User: The target is an ankyrin from Coemansia: MEHSEYSDFLTEADIIAAPKLSNDKKRELVSQSFARTASNGDVNALERVWETCRGSQWVDIDYRDDQGSTPLICASCFGHTHIAELLLEYGASPHTPKG
The starting binder is a nanobody, numbered sequentially: QVQLVESGGGLVQPGGSLRLSCAASGFISGSILMSWVRQAPGEGFEWVSSILVTGEVYDGDSAKGRFTTSRDDAKNTLYLQMSNLQPEDTGVYYCATGEFGPLGIRAGSWGQGTQVTVSS

Here is the predicted structure of the unmutated complex.
Amino acid sequence: MEHSEYSDFLTEADIIAAPKLSNDKKRELVSQSFARTASNGDVNALERVWETCRGSQWVDIDYRDDQGSTPLICASCFGHTHIAELLLEYGASPHTPKG
Amino acid sequence: QVQLVESGGGLVQPGGSLRLSCAASGFISGSILMSWVRQAPGEGFEWVSSILVTGEVYDGDSAKGRFTTSRDDAKNTLYLQMSNLQPEDTGVYYCATGEFGPLGIRAGSWGQGTQVTVSS
Repeated sequence: MEHSEYSDFLTEADIIAAPKLSNDKKRELVSQSFARTASNGDVNALERVWETCRGSQWVDIDYRDDQGSTPLICASCFGHTHIAELLLEYGASPHTPKG
Repeated sequence: QVQLVESGGGLVQPGGSLRLSCAASGFISGSILMSWVRQAPGEGFEWVSSILVTGEVYDGDSAKGRFTTSRDDAKNTLYLQMSNLQPEDTGVYYCATGEFGPLGIRAGSWGQGTQVTVSS
């Protein structure tokens, strides 16, 4: 109880109150957030989310939005070429048809 | 780096209303939620509400039935509409981005806060 609990009191900012979410919900939110970085062309956020979430451990690289588009489809459609290259490096499926 | 600036606080009588705003200086991609958090004098932080990247809103006990949280993506702005304010709602209200980490959801960025004072 001593060492672990002491470490858990490092700062209140590290444990700010947020809704308690299941791991499945967290994976959904992270995957949507990651896909949004690809659509928006935000390379720094894309890389940060990928690294912080330990890649495919939490991020579904081929997550489909409401339109059936993956991050790679969105990055390609919006002309975010560097992001499309990163997504392929991360293991995105290059031949995934919409739908 | 995203900067968050809260505004809209002030002095109000019990039963009154205020709308708080949280303007983001840059793009908030990568966060899974934004939250309102408050701190009363001499107290710790109290979670007020969160809005998820999906648009879903979760309210803490203090907010249920009285506060409405919303977001205007075009303006990169988070809002807290507070109604029926009471003296116990007095405090500094902060907005924060929530990011996923290995140990849970953490604050990514915090604003400086806006003072709300409810006094008769």
How does it sit?

Reply: All structures and outcomes here are a model's predictions, unverified by measurement. CDR1 hydrogen-bonds to target S33 and D42. Binder L33, W47, S50 and Y58 surround target P19, while binder I32, L52 and V53 cover target L29. Binder E56 and E99 form salt bridges with target K25 and R48.

User: S50 in CDR2 touches target P19; in CDR3, F100 lies against target K26, V30 and W58, and G101 grazes target T52. Is S50H/F100S/G101S a gain, a loss or neutral?

Reply: A large predicted loss, with no reliable pose. Removing the aromatic ring may cost important packing, though the substitutions cannot be separated.

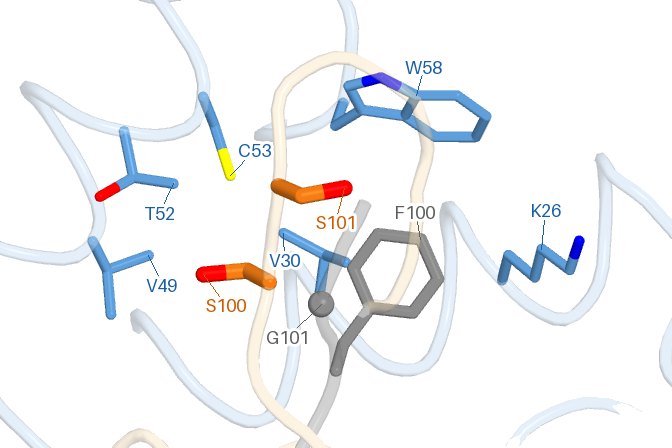
F100S and G101S appear with old side chains gray, new ones orange, and target residues including V30 and W58 blue. In every panel, a dashed line is a polar contact in that particular model; some don't hold up in repeat predictions, and the text doesn't count them.

User: E99 pairs with target R48, while G104 has no lasting contact. Which is predicted to bind more tightly, E99T/G104S or the start?

Reply: The start, by a wide predicted margin. The variant cannot be placed confidently, perhaps because threonine forfeits the salt bridge.

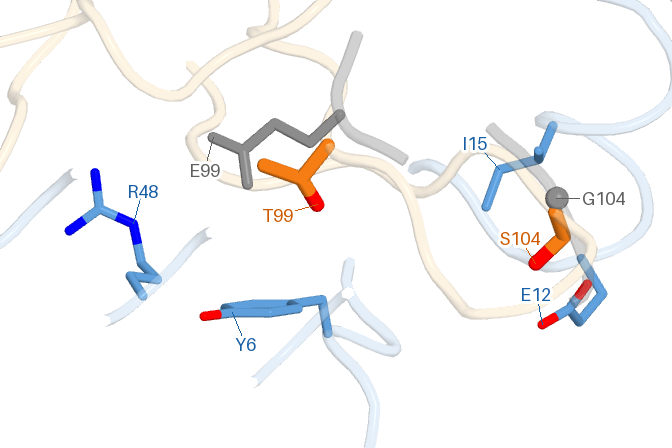
E99T and G104S are shown with target Y6 and R48.

User: In CDR2, V53 contacts target L29 and R36, and E56 pairs with target K25. What does V53S/E56R do?

Reply: It sharply weakens predicted binding, leaving the pose uncertain. Arginine may repel that lysine, and serine offers less nonpolar surface.

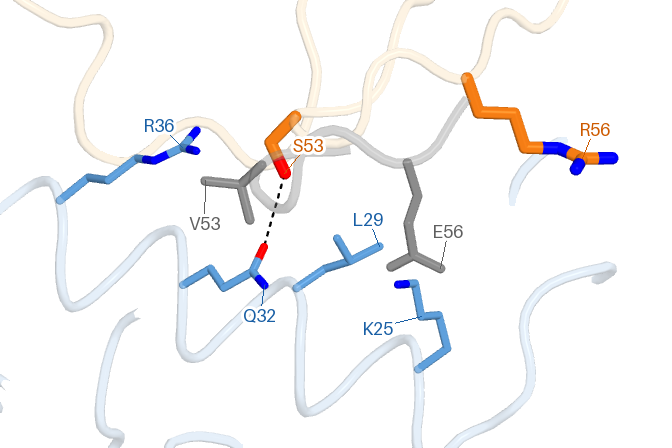
V53S and E56R are shown with target K25, L29 and R36.

User: T54 brushes target L29 and Q32, and P102 brushes target T52 and R54. Would T54A/P102L be expected to raise or lower binding?

Reply: It is predicted to lower it. A54 makes no stable contact, and L102 still only skims the surface. Binder I32 and V53 lose contact with target V30 and L29, suggesting looser packing.

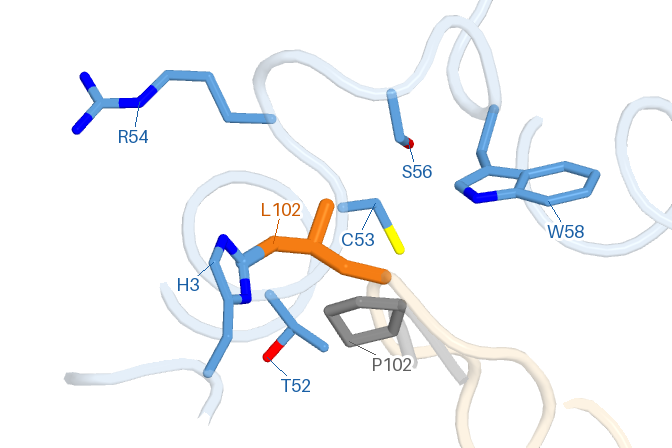
P102L is shown with target T52 and R54.

User: G30's backbone in CDR1 hydrogen-bonds to target S33, and S50 meets target P19. What follows from G30D/S50L?

Reply: Predicted binding becomes much weaker, and no dependable pose emerges. Either larger side chain might crowd the interface.

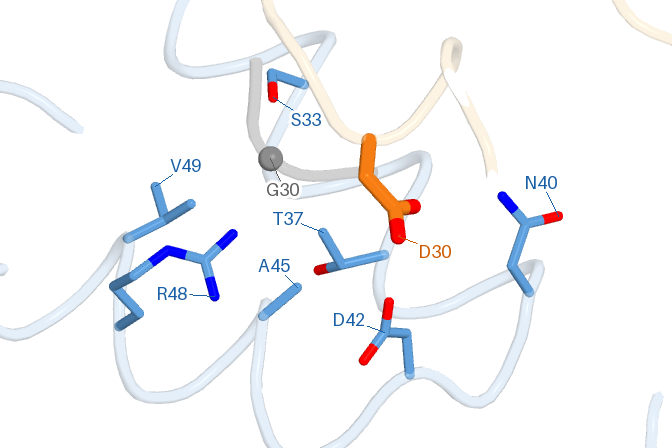
G30D is overlaid on the earlier pose, with target S33 and D42.

User: F100 rests on target K26, V30 and W58, while A107 grazes target I16. How does F100D/A107E rate?

Reply: Very harmful, most likely. The model finds no convincing placement; putting carboxylates beside nonpolar residues is plausibly costly.

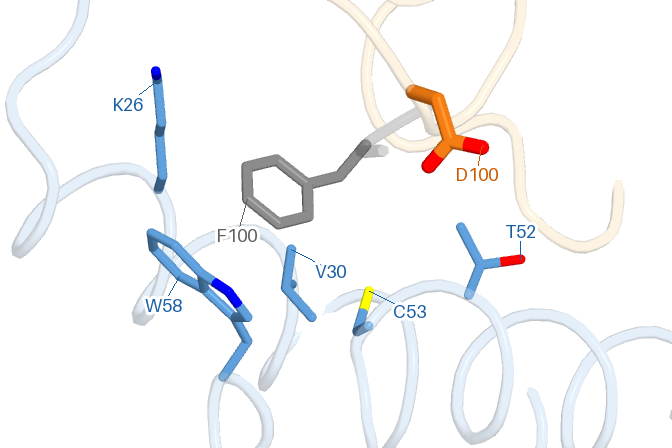
F100D is overlaid on the earlier pose, with target V30 and W58.

User: T54 lightly touches target L29 and Q32, and F100 has the same partners as before. Is T54Y/F100Y a gain, a loss or neutral?

Reply: A large predicted loss, without a trustworthy pose. Tyrosine may be too bulky at 54, but neither substitution is isolated.

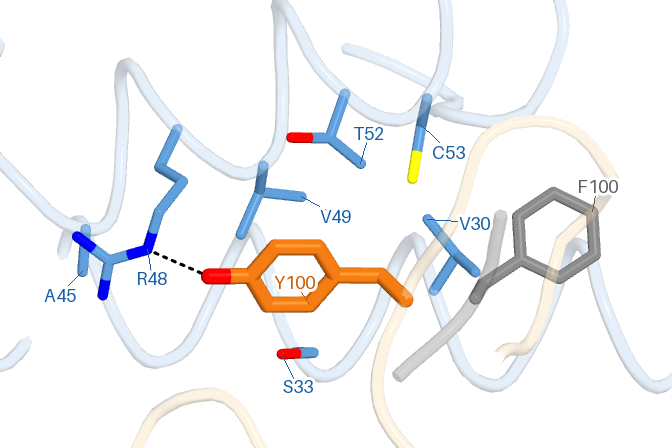
F100Y is shown with target V30, V49 and T52.

User: T54D/Y58H changes that same threonine and the tyrosine against target P19. Is this design or the start expected to bind more tightly?

Reply: This design is predicted to, and becomes the best design so far. D54 forms a salt bridge with target K25 and rests against target L29, while H58 keeps the proline contact. The added charge pair is a plausible reason.

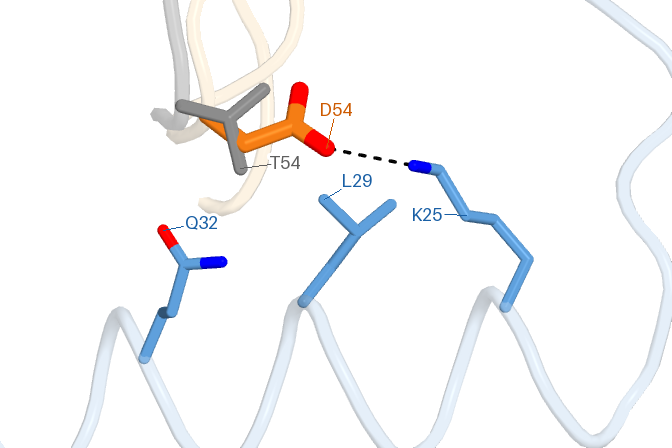
T54D is shown with target K25, L29 and Q32.

User: F100 now contacts target K26, V30, C53 and W58, and G101 skims target T52. What does adding F100T/G101Y do?

Reply: It weakens predicted binding. Of those four partners, T100 retains only V30. Y101 settles against target T52, apparently without compensating.

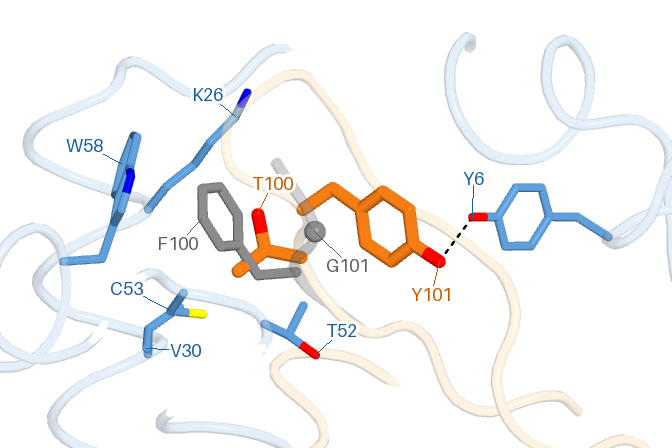
F100T and G101Y are shown with target V30, T52 and W58.

User: D54 and E56 both pair with target K25. Would D54S/E56W be expected to raise or lower binding?

Reply: Lower it greatly, the model predicts. The pose is unresolved, plausibly because the lysine loses both acidic partners.

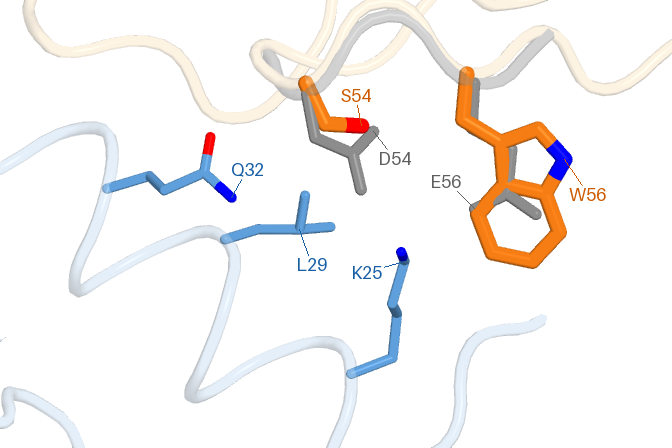
D54S and E56W are overlaid on the earlier pose, with target K25.

User: L33 in CDR1 touches target P19, and V53 touches target L29, Q32 and R36. What follows from L33Y/V53I?

Reply: Predicted binding becomes stronger, and both substitutions carry forward. Y33 adds target A18, and I53 adds target S33. The pose shifts, bringing binder L52 and F100 onto target L21. Broader packing may outweigh the CDR1 hydrogen bonds lost.

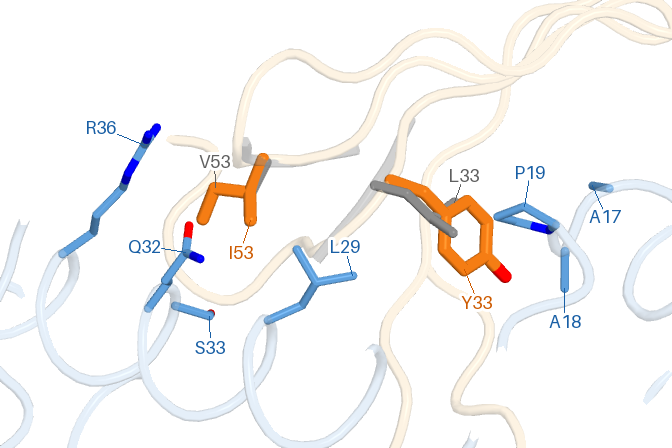
L33Y and V53I are shown with target A18, P19, L29 and R36.

User: G30 hydrogen-bonds to target S33, F100 now meets target P19, L21 and K26, and L103 meets target Y6. How does G30A/F100Y/L103F rate?

Reply: Beneficial, the model predicts; it becomes the best design so far. Y100 hydrogen-bonds to the backbone of target P19 and F103 lies against target Y6, though A30 makes only glancing contacts. The new bond and aromatic pairing may both help. F100Y's earlier poor showing could reflect the accompanying T54Y or the different pose.

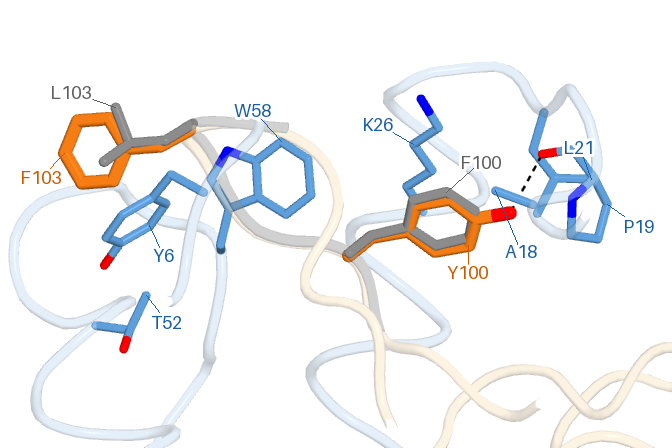
F100Y and L103F are shown with target Y6, P19 and L21.

User: F27 contacts target N40 and D42, S31's backbone bonds to target R36, and A107 touches target D14. Is F27Y/S31D/A107L a gain, a loss or neutral?

Reply: A large predicted loss. Leucine might crowd target D14, but without a credible pose the cause is unclear.

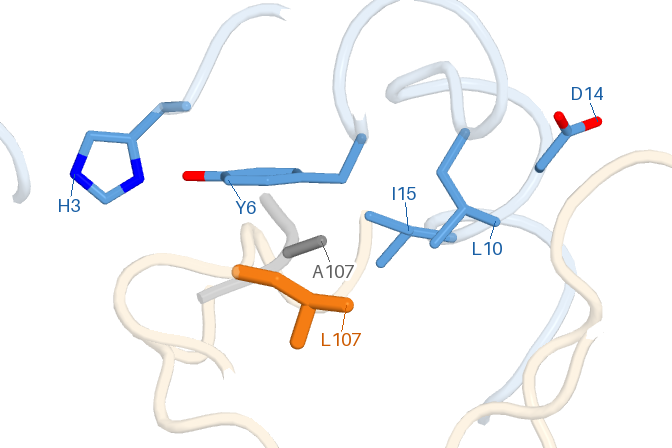
A107L is shown with target L10 and D14.

User: E99 pairs with target R48, and I105 rests on target L10 and A18. Which is expected to bind more tightly, E99M/I105V or the best design so far?

Reply: The best design so far, the model predicts. V105 keeps both partners, while M99 merely grazes target V49, so the lost salt bridge is the likelier cause.

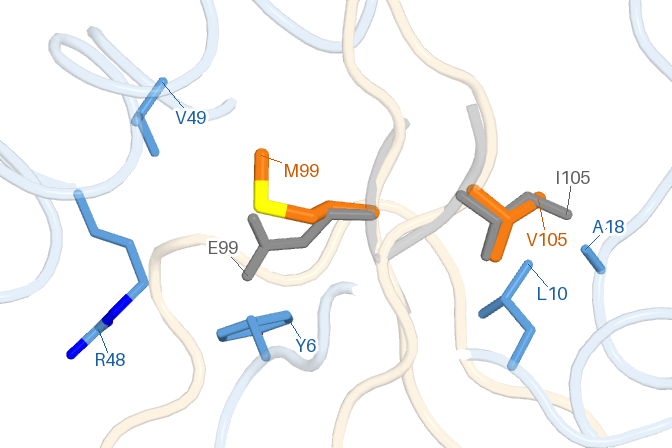
E99M and I105V are shown with target L10, A18 and R48.

User: S29 hydrogen-bonds to target R36, N40 and D42, D54 pairs with target K25, and F103 meets target Y6. What does S29Q/D54V/F103W do?

Reply: It greatly weakens predicted binding. Q29 makes only a backbone bond to target S33, V54 touches target Q32, and W103 adds target H3. The lost polar contacts probably outweigh the new ones.

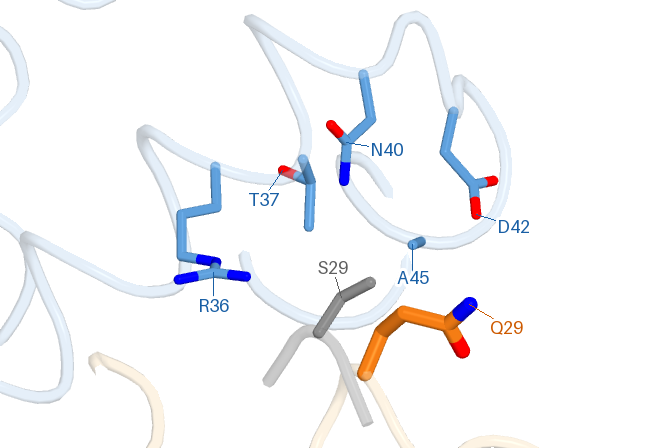
S29Q is shown with target R36, N40 and D42.

User: F27 lies against target N40 and D42, S50 against target P19, and H58 brushes target L21. Would F27Y/S50D/H58Y be expected to raise or lower binding?

Reply: It is predicted to lower it sharply. Y27 keeps only target N40, and Y58 remains peripheral. The pose shifts, with D50 near target D14 and binder S29 parted from target D42. Repulsion at D50 may contribute.

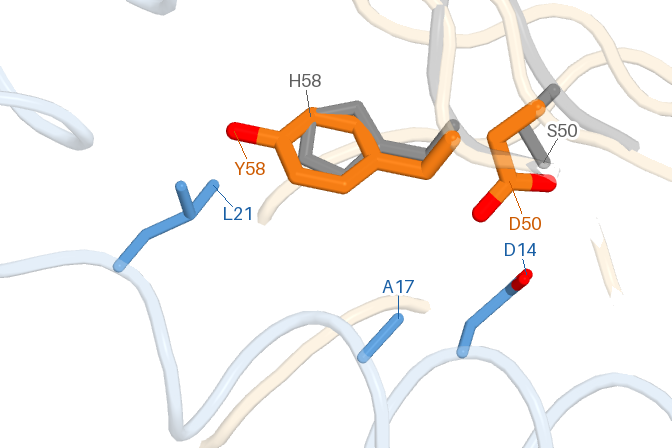
S50D and H58Y are shown with target D14 and L21, the old binder overlaid on the new pose.

User: Which design is best overall?

Reply: The one carrying G30A, L33Y, V53I, T54D, Y58H, F100Y and L103F, predicted to bind far better than the start: QVQLVESGGGLVQPGGSLRLSCAASGFISASIYMSWVRQAPGEGFEWVSSILIDGEVHDGDSAKGRFTTSRDDAKNTLYLQMSNLQPEDTGVYYCATGEYGPFGIRAGSWGQGTQVTVSS

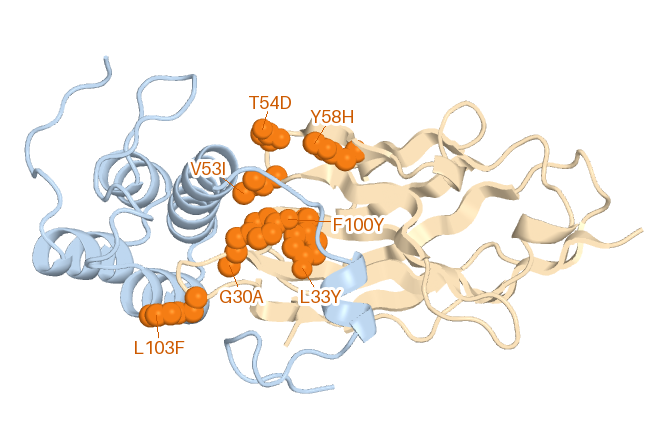
The final complex shows the target in pale blue, the binder in pale orange and the changed side chains as orange spheres.

User: What does this target want from a binder?

Reply: Substitutions come in groups, so individual preferences are inferred. The predictions favor acidic binder residues at 54 and 56 for target K25, and at 99 for target R48, with a small hydrogen-bonding serine at 29 for target N40 and D42. For packing, they favor tyrosines at 33 and 100 around target P19, isoleucine at 53 along the helix bearing target L29, and phenylalanine at 103 against target Y6.

They disfavor removing those salt bridges, shrinking binder position 100, or replacing binder S50 with something larger or acidic. Designs with bulky or acidic residues at 107, or aspartate at 30, also fare poorly.